# Mutations in an antibody Fv directed at a bacterial ABM domain-containing protein

The target was a bacterial ABM domain-containing protein.

Target sequence: MSQFTNIAFIRARSGKTEVLGQQLMSLIAPSRHEPGCLAYTIHQGRDEPNEWFIHEVWRSPEDLAAHLERPYVKAFLAQLPALMDGEIDMRAFQLIDLEPA

Starting Fv, with its heavy chain (HC) and light chain (LC) each numbered sequentially: VH: EVQLVESGAEVKKPGSSVKVSCKASGGSIRHYIHSWVRQAPGQGLEWMGRIVAILGSRRYAQKFQGRVTITADESTSTAYMELSSLRSEDTAVYYCARKHILTVDSNKEYWGQGTTVTVSS VL: QSALTQPASVSGSLGQSVTISCTGTSSDVRGYSVVSWYQQHPGKAPNLMIYDTNRPSGVSNRFSGSKSGNTASLTISGLQAEDEADYYCSSLGSNGVYVFGGGTKLTVL

In silico complex, binder last:
């Protein structure tokens, strides 16, 4: 459909799980206030607590592109070398739903 | 080290179109913003537009809306800018630039050498 | 015309500091906007010196950026001959559109 879903997986560096979580939480309010944001939630792994992902739904790919250029998002990305093990794994999805009866 | 190589200089007549290419050395262009900036002789920098390759998202400056098309070809690691309905005031050096949207060094930008486009009758 | 106002020229002596201003509207400078600074030597492509108020890796710590009100500033300390160049500010607005200032020629005396 028209909605654009993005899942971003981020693994915390050893000893940085809670700090990474705090930084991820700081993105929720400003992200949800962006006009194109339909959903924005942070998830922590139950079996692997250092594994995190962001589930985000945007009105369009253009709205996600605008989000990625925001100063607060860029500030978060600049902090990641100290917090993250590896690289962000970003995966895009299209909503598939039942047709209205 | 990433290098951006732009296509060669062009001389065009008014009313025609030009398509400038920008090839990135090495690797995928998926996670990059590809921007186009021009500079007329003796003038300042003028932003034209950009594409975010992984999203297919495009933005253009209002001045160029309707005349400019920016695209990216992941298979050849090449970005393109096409400007139509050329006029003499479109004579300029056209730069491509790119930056990664997801790396830890997200503020690093790479610039092409510039492509001179001359529009004359 | 540019929405970002820069002085046409500034000058400073070797070893001194200079500040170049970039003034726009609240939407150009505050909030979600990113103001960046570029250095351009004659015949060369621009080079990013400051992203908002952060210095990219590889850029000399003599360059710093700040924002106050509707004005962003680039400060260059310990001026060297190679700092003589044109300097541009740019703004990324909330709508994802960039704009450049008119440019400032820095002369090192």
């Amino acid at each position: 459909m028209s909605q654009f879903t993005n899942i971003a997986f981020i693994r915390a560096r050893s000893g940085k799980t809670e700090v990474l979580g705090q930084q991820l939480m700081s993105l929720i309010a400003p992200s949800r206030h962006e006009p194109g944001c339909l959903a924005y939630t942070i998830h922590q792994g139950r079996d692997e607590p250092n594994e995190w992902f962001i589930h985000e739904v945007w009105r369009s790919p253009e709205d996600l592109a605008a989000h990625l250029e925001r100063p607060y998002v860029k500030a978060f990305l600049a902090q990641l070398p100290a917090l993250m093990d590896g690289e962000i794994d970003m995966r895009a999805f299209q909503l598939i739903d039942l047709e209205p009866a | 080290e990433v290098q951006l190589v732009e296509s060669g200089a062009e001389v065009k007549k008014p009313g025609s179109s030009v398509k400038v290419s920008c090839k990135a050395s090495g690797g995928s262009i998926r996670h990059y913003i590809h921007s186009w900036v021009r500079q007329a002789p003796g003038q300042g920098l003028e932003w034209m537009g950009r594409i975010v390759a992984i999203l297919g998202s495009r933005r253009y400056a209002q001045k160029f809306q309707g005349r400019v098309t920016i695209t990216a070809d992941e298979s050849t690691s090449t970005a393109y800018m096409e400007l139509s309905s050329l006029r003499s005031e479109d004579t300029a050096v056209y730069y491509c630039a790119r930056k990664h949207i997801l790396t830890v060094d997200s503020n690093k930008e790479y610039w092409g050498q510039g492509t001179t486009v001359t529009v004359s009758s | 015309q540019s929405a970002l106002t820069q002085p046409a020229s500034v000058s400073g002596s070797l070893g001194q500091s200079v500040t170049i201003s970039c003034t726009g509207t609240s939407s150009d400078v505050r909030g979600y906007s990113v103001v960046s600074w570029y250095q351009q030597h004659p015949g060369k492509a621009p080079n990013l010196m400051i992203y908002d108020t952060n210095r990219p890796s590889g850029v000399s710590n003599r360059f710093s950026g700040s924002k106050s009100g509707n004005t962003a500033s680039l400060t260059i300390s310990g001026l060297q001959a190679e700092d003589e160049a044109d300097y541009y500010c740019s703004s990324l607005g909330s709508n994802g559109v960039y704009v450049f200032g008119g440019g400032t020629k820095l002369t090192v005396l």

All structures and outcomes described here were predicted by a model, and none was measured experimentally.

## Round 1: HC Ser57→Asn

The HC Ser57→Asn substitution reduced predicted affinity for the target. In CDR-H2, serine had rested against target Glu62. The variant could not be placed reliably on the target, so its contacts offered no explanation. The starting design remained the running best.

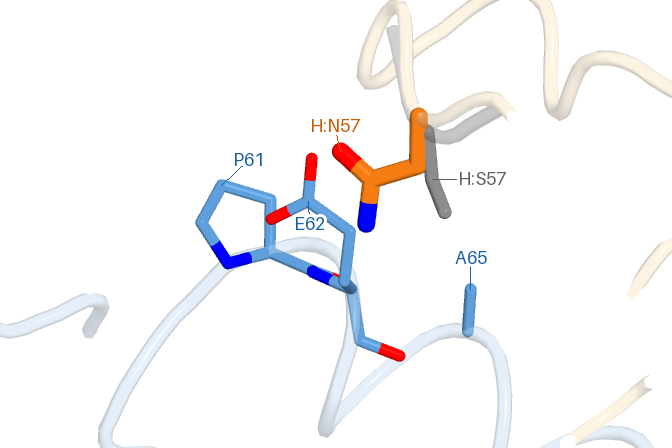
HC Ser57→Asn laid onto the earlier pose, with the old side chain gray, the new one orange, and target Pro61, Glu62 and Ala65 blue. These views use one predicted model apiece and draw its polar contacts as dashes; a bond that most other predictions lack is treated as absent in the text.

## Round 2: LC Gly96→Asn

In the modelled complex, LC Gly96→Asn was a strongly affinity-enhancing change. The CDR-L3 glycine had made no consistent contact, whereas asparagine hydrogen-bonded to target Asp63 and Arg70. An amide both donates and accepts hydrogen bonds, which probably suited this acidic and basic pair. LC Tyr32 and Leu92 also gained backbone hydrogen bonds to target Arg70. The mutation was carried forward.

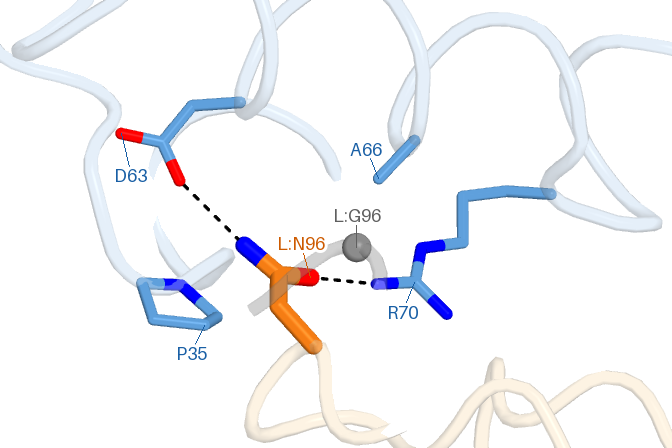
LC Gly96→Asn near target Asp63, Ala66 and Arg70, with the old binder laid onto the new pose.

## Round 3: LC Ser33→Ile

Relative to the running best, LC Ser33→Ile greatly weakened the predicted association. The CDR-L1 serine had grazed target Arg70 and Pro71, but isoleucine found no steady partner. HC Ile33 and Arg50 lost contact with target Glu69, and HC Val104 with target Leu77, suggesting that the pose had shifted in this background. Serine was kept.

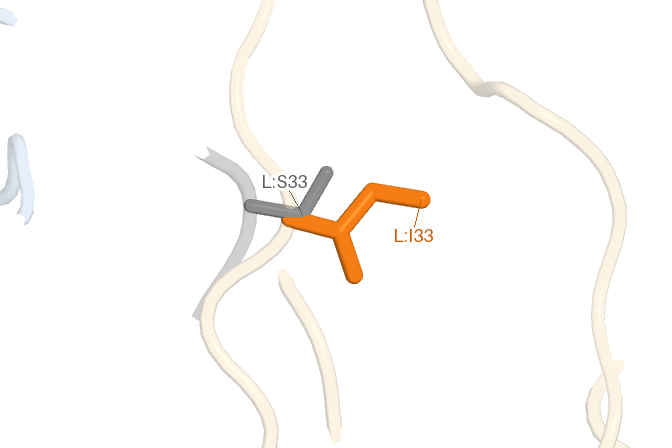
LC Ser33→Ile, with the old binder laid onto the new pose and no target residue close enough to draw.

## Round 4: HC Ser57→Phe + LC Ser94→Arg

Per the model, binding fell below that of the running best after HC Ser57→Phe + LC Ser94→Arg. Phenylalanine kept serine's contacts with target Pro61 and Glu62 and reached Ala65, while HC Arg59 gained a salt bridge to target Glu62. In CDR-L3, Ser94 had brushed target Pro35 and Arg70, and arginine brushed only Arg70. The contacts did not explain the decline, and the pair was dropped.

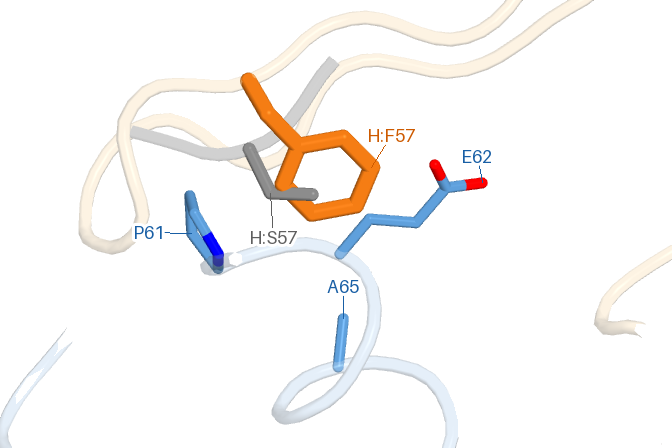
HC Ser57→Phe beside target Pro61, Glu62 and Ala65.

## Round 5: LC Tyr32→Asp + LC Tyr51→Lys

LC Tyr32→Asp + LC Tyr51→Lys was predicted to be highly detrimental to binding. In CDR-L1, Tyr32 had lain against target His33, Glu34, Arg70 and Tyr72. Framework LC Tyr51 had hydrogen-bonded to the backbone of target Glu69 and leaned on target Lys74. The variant gave no reliable pose and was discarded. Replacing aromatic surfaces with charges plausibly cost packing, although the mutations could not be separated.

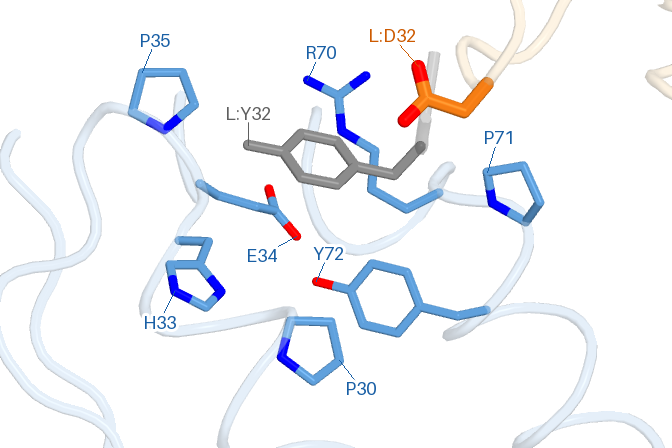
LC Tyr32→Asp laid onto the earlier pose, near target His33, Glu34, Arg70 and Tyr72.

## Round 6: HC Leu102→Gly

HC Leu102→Gly weakened predicted binding. The CDR-H3 leucine had nestled against target Leu68 and Met90, whereas glycine only skimmed target Lys74 and Leu77. HC Val104 also lost its packing against target Leu77. The nonpolar patch around target Met90 appeared to need a hydrophobic side chain, and leucine was retained.

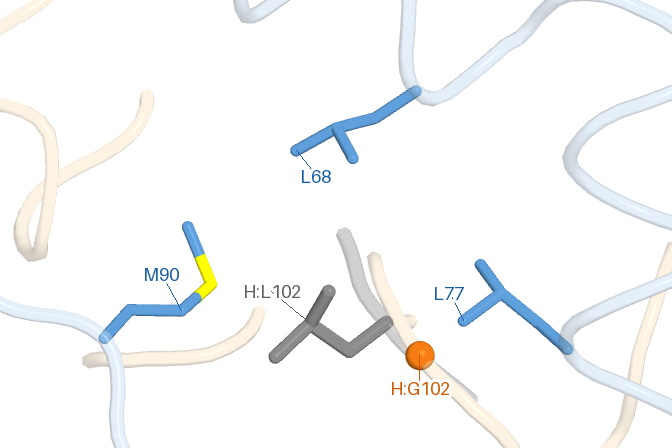
HC Leu102→Gly with target Leu68, Leu77 and Met90.

## Round 7: HC Thr103→Arg + HC Val104→Gly

The HC Thr103→Arg + HC Val104→Gly substitutions enhanced predicted affinity. In CDR-H3, threonine's marginal contact with target Lys74 became a backbone hydrogen bond from Arg103. Glycine gave up most of valine's packing against target Lys74, Leu77 and Ala78, and HC Arg50 lost its salt bridge to target Glu69. A better-placed loop backbone may have outweighed these losses, though neither mutation could be credited alone. Both were carried forward.

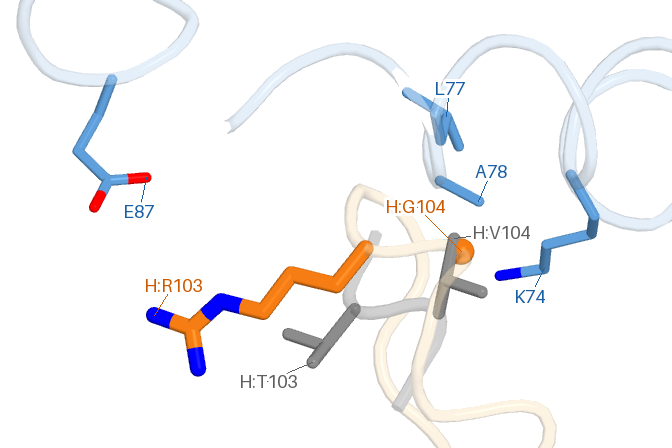
HC Thr103→Arg + HC Val104→Gly with target Lys74, Leu77, Ala78 and Glu87.

## Round 8: HC Arg103→Ser + HC Gly104→Glu

In the modelled complex, HC Arg103→Ser + HC Gly104→Glu was an affinity-reducing change. Serine lacked arginine's backbone hydrogen bond to target Lys74 and only grazed target Leu77. Glutamate traded glycine's light contacts for packing against target Pro81. New contacts from HC Ile101 and Ser106 to target Lys74 apparently did not compensate, and the running best stood.

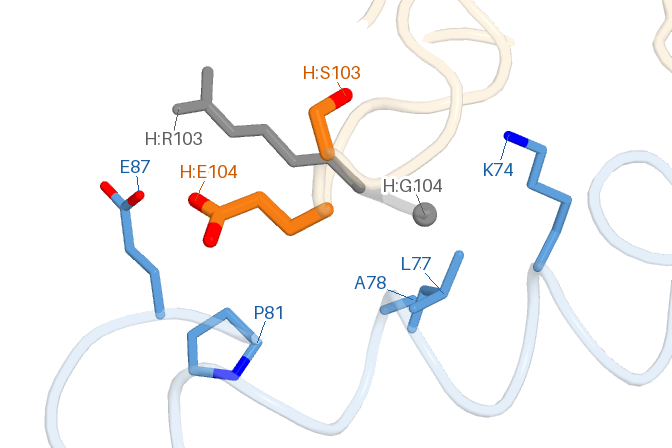
HC Arg103→Ser + HC Gly104→Glu near target Lys74, Leu77 and Pro81.

## Round 9: HC Gly104→Glu + LC Asn96→Gly

Relative to the running best, HC Gly104→Glu + LC Asn96→Gly sharply weakened the computed association. Glutamate formed a salt bridge with target Lys74 and met target Leu77 and Ala78, but HC His100 and Arg103 lost their backbone hydrogen bonds to that lysine. Removing LC Asn96 also eliminated its bonds to target Asp63 and Arg70. Losses at either site could have contributed, and neither mutation was kept.

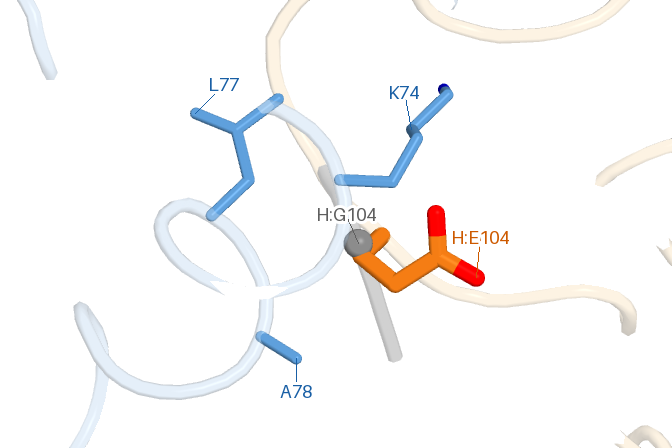
HC Gly104→Glu beside target Lys74, Leu77 and Ala78.

## Round 10: LC Tyr32→Lys

Per the model, binding dropped steeply after LC Tyr32→Lys. Lysine preserved the backbone hydrogen bond to target Arg70 but none of tyrosine's packing against target Pro30, His33 and Tyr72. This single mutation suggested that the broad aromatic ring supplied something a flexible, charged chain could not. Tyrosine stayed.

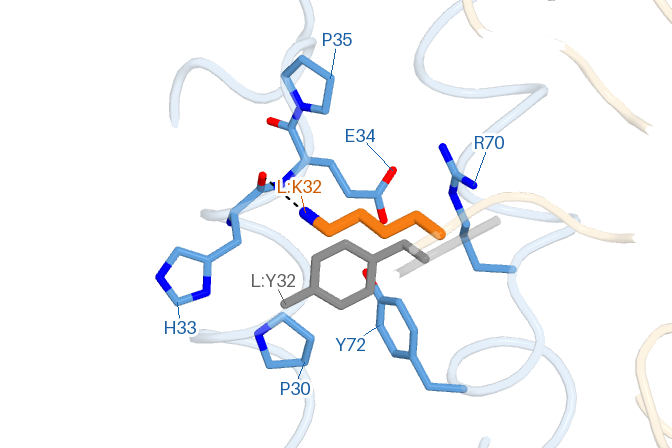
LC Tyr32→Lys among target Pro30, His33, Arg70 and Tyr72.

## Round 11: LC Val34→Asp + LC Asn96→Gly

LC Val34→Asp + LC Asn96→Gly was predicted to be very detrimental to binding. In CDR-L1, valine's nonpolar contact with target Pro71 gave way to a salt bridge with target Lys74. The LC Asn96 hydrogen bonds disappeared again. HC Lys99 also lost its salt bridge to target Glu69 and came near the like charge of target Lys74. New ion pairs, including HC Arg103 with target Glu87, seemingly fell short, and the variant was set aside.

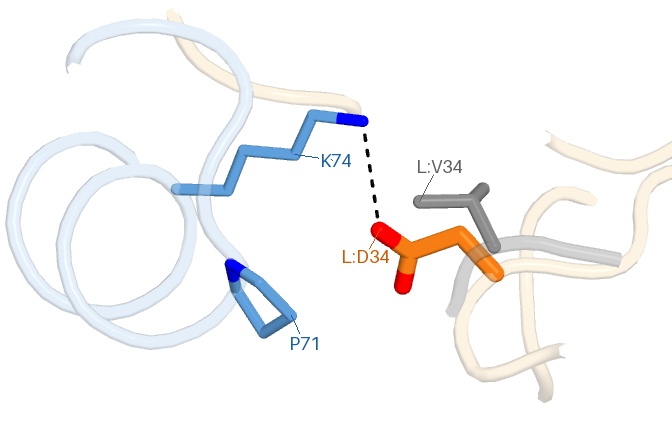
LC Val34→Asp near target Pro71 and Lys74, with the old binder laid onto the new pose.

## Round 12: HC Gly104→Glu + LC Gly93→Leu

HC Gly104→Glu + LC Gly93→Leu greatly weakened predicted binding. Glutamate again paired with target Lys74 while HC His100 and Arg103 lost their backbone bonds to it. In CDR-L3, Gly93 had made a backbone hydrogen bond to target Arg70, but leucine made no lasting contact, and LC Tyr32 parted from target Tyr72. The added bulk may have displaced the loop, although its effect was not isolated. The pair was rejected.

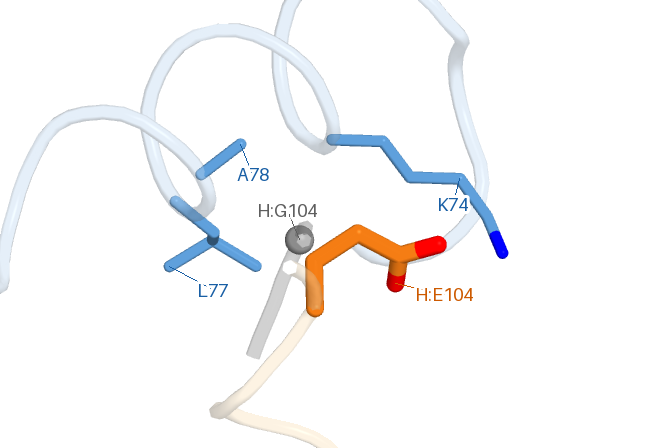
HC Gly104→Glu with target Lys74, Leu77 and Ala78.

## Round 13: HC Ser57→Thr

The HC Ser57→Thr substitution was about neutral with respect to predicted affinity. Threonine kept serine's contact with target Pro61 and added Glu62, and HC Arg50 regained its salt bridge to target Glu69. Set beside the asparagine and phenylalanine variants, this suggested that a small hydroxyl-bearing residue sufficed here. The running best kept serine.

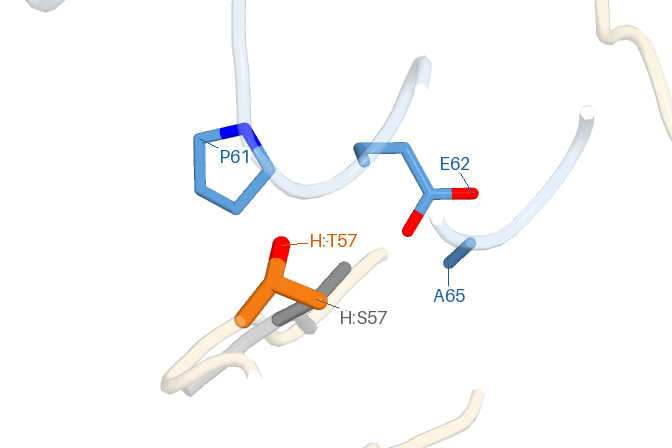
HC Ser57→Thr beside target Pro61, Glu62 and Ala65.

## Round 14: HC Arg103→Ser + LC Tyr32→Pro

In the modelled complex, HC Arg103→Ser + LC Tyr32→Pro was an affinity-reducing change. With HC Gly104 still beside it, serine preserved the backbone hydrogen bond to target Lys74. Proline touched target Arg70 but lost tyrosine's backbone bond to it and the packing against target Pro30, His33 and Tyr72. The contacts pointed toward the LC mutation without proving it responsible. Neither was adopted.

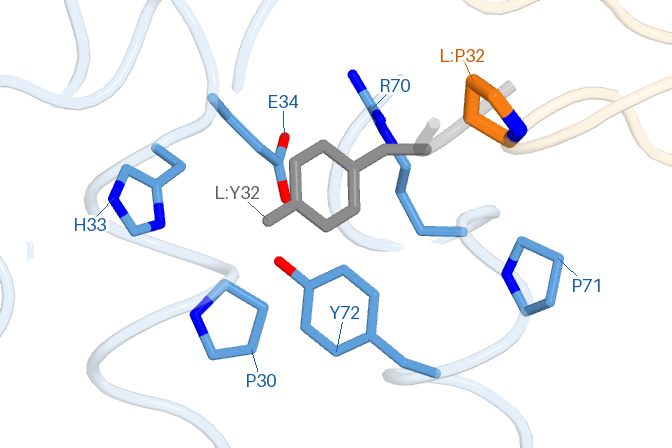
LC Tyr32→Pro among target Pro30, His33, Arg70 and Tyr72.

## Round 15: HC Ile54→Val + HC Gly104→Glu

Relative to the running best, HC Ile54→Val + HC Gly104→Glu weakened the predicted association. In CDR-H2, valine maintained isoleucine's contact with target Met90. Glutamate settled against target Pro81, and HC Ser106 replaced HC His100 and Arg103 in hydrogen bonding to target Lys74. This rearrangement of CDR-H3 seemed the likelier cause, though the shorter valine could have contributed. The running best was unchanged.

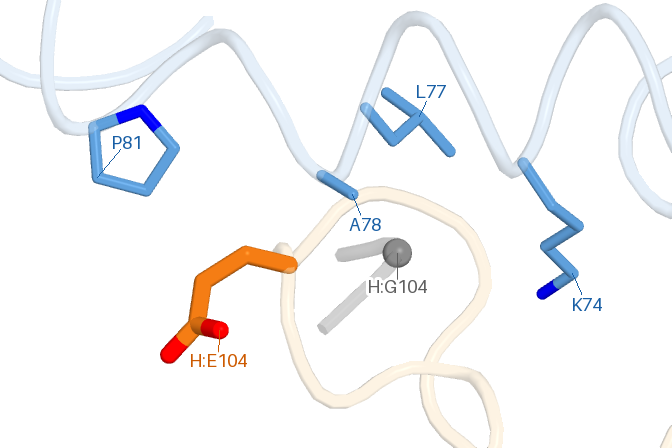
HC Gly104→Glu near target Lys74, Leu77, Ala78 and Pro81.

## Round 16: HC Gly104→Pro

Per the model, binding declined after HC Gly104→Pro. Proline sat against target Ala78 and Pro81, where glycine had only skimmed the helix, yet HC His100 and Arg103 lost their backbone hydrogen bonds to target Lys74. Because this mutation came alone, it supported the inference that glycine's backbone freedom mattered more than added packing. Glycine was retained.

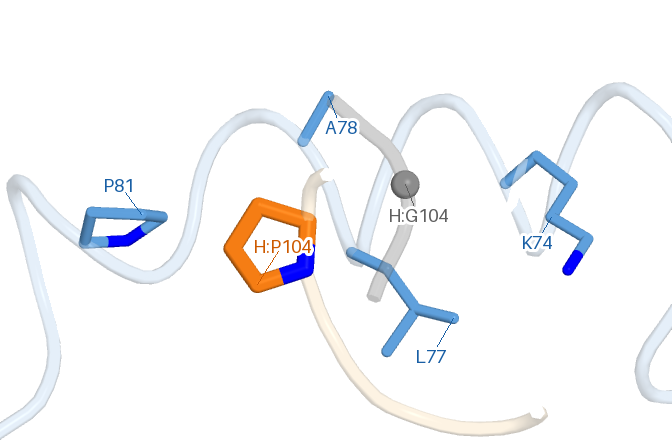
HC Gly104→Pro with target Lys74, Leu77, Ala78 and Pro81.

## Round 17: HC Leu55→Val + LC Ser94→Gly

HC Leu55→Val + LC Ser94→Gly was predicted to be detrimental to binding. In CDR-H2, the shorter valine kept leucine's contacts with target Phe4 and Leu64 but no longer reached Ala65. Glycine lost serine's faint contact with target Arg70, and LC Tyr32 came away from target Tyr72. Reduced packing by either chain could have been responsible, and the pair was dropped.

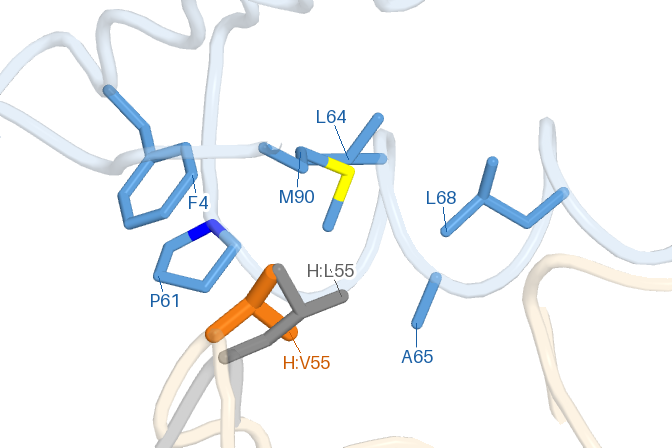
HC Leu55→Val near target Phe4, Leu64 and Ala65.

## Round 18: HC Val52→Ile + LC Ser33→Ile

HC Val52→Ile + LC Ser33→Ile strengthened predicted binding. In CDR-H2, isoleucine only grazed target Ala65, as valine had. LC Ile33 replaced serine's light contacts with packing against target Ala66 and Arg70. HC Ser57 exchanged its contact with target Pro61 for a hydrogen bond to Glu62, while LC Tyr32 and Val34 lost their packing against target Tyr72 and Pro71, respectively.

LC Ser33→Ile had fared much worse in round 3, so its effect apparently depended on HC Ile52, the intervening CDR-H3 mutations, or both. Neither mutation could be credited alone, and both were carried forward.

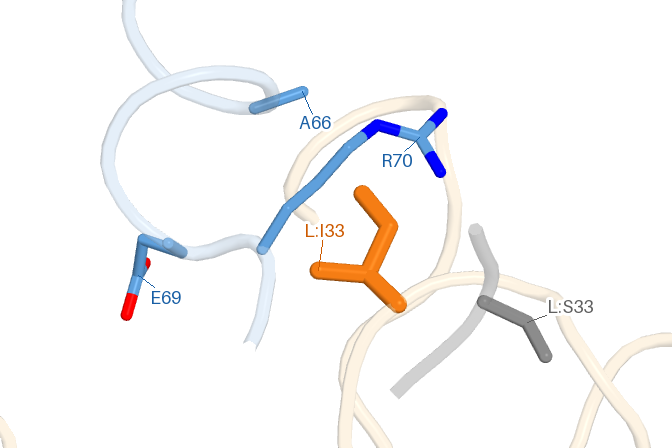
LC Ser33→Ile beside target Ala66, Glu69 and Arg70.

## The final design

The round 18 variant was the overall best, with predicted binding far stronger than that of the starting design. It carried HC Val52→Ile + HC Thr103→Arg + HC Val104→Gly + LC Ser33→Ile + LC Gly96→Asn.

Final sequence: VH: EVQLVESGAEVKKPGSSVKVSCKASGGSIRHYIHSWVRQAPGQGLEWMGRIIAILGSRRYAQKFQGRVTITADESTSTAYMELSSLRSEDTAVYYCARKHILRGDSNKEYWGQGTTVTVSS VL: QSALTQPASVSGSLGQSVTISCTGTSSDVRGYIVVSWYQQHPGKAPNLMIYDTNRPSGVSNRFSGSKSGNTASLTISGLQAEDEADYYCSSLGSNNVYVFGGGTKLTVL

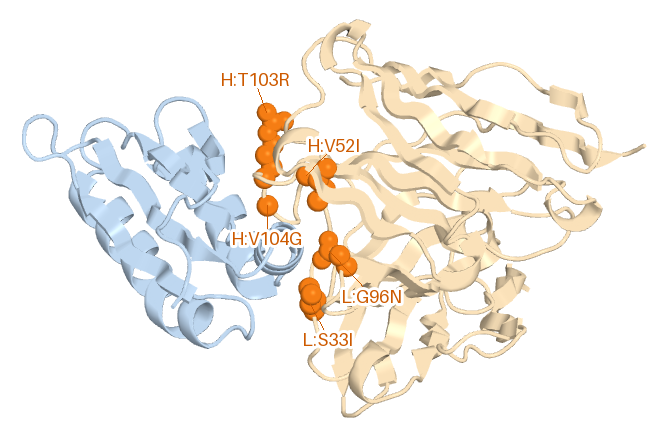
The final complex, with the target pale blue, the binder pale orange, and side chains that differ from the start as orange spheres.

## What the predictions favored against this target

The predictions favored large aliphatic side chains over the target's nonpolar surface. In the final complex, HC Ile54, Leu55, Ile101 and Leu102 covered target Phe4, Leu64, Ala65, Leu68, Ile88 and Met90. Target Glu69 took polar partners, forming a salt bridge with HC Lys99 and hydrogen bonds with LC Tyr51 and Tyr98. Target Lys74 was held by backbone hydrogen bonds from HC His100 and Arg103, an arrangement that glycine at HC 104 appeared to permit.

Single mutations also favored an aromatic ring at LC 32 and asparagine at LC 96, although neither was among the principal contacts of the final pose. Serine or threonine suited HC 57, and isoleucine at LC 33 was favored only in combination with other changes.

The predictions argued against charged residues or proline at LC 32, glycine at LC 96 or HC 102, and proline at HC 104. Every variant with glutamate at HC 104 also fared worse, although that mutation was never tried alone. Variants that gained a salt bridge to target Lys74 while losing established hydrogen bonds were consistently disfavored.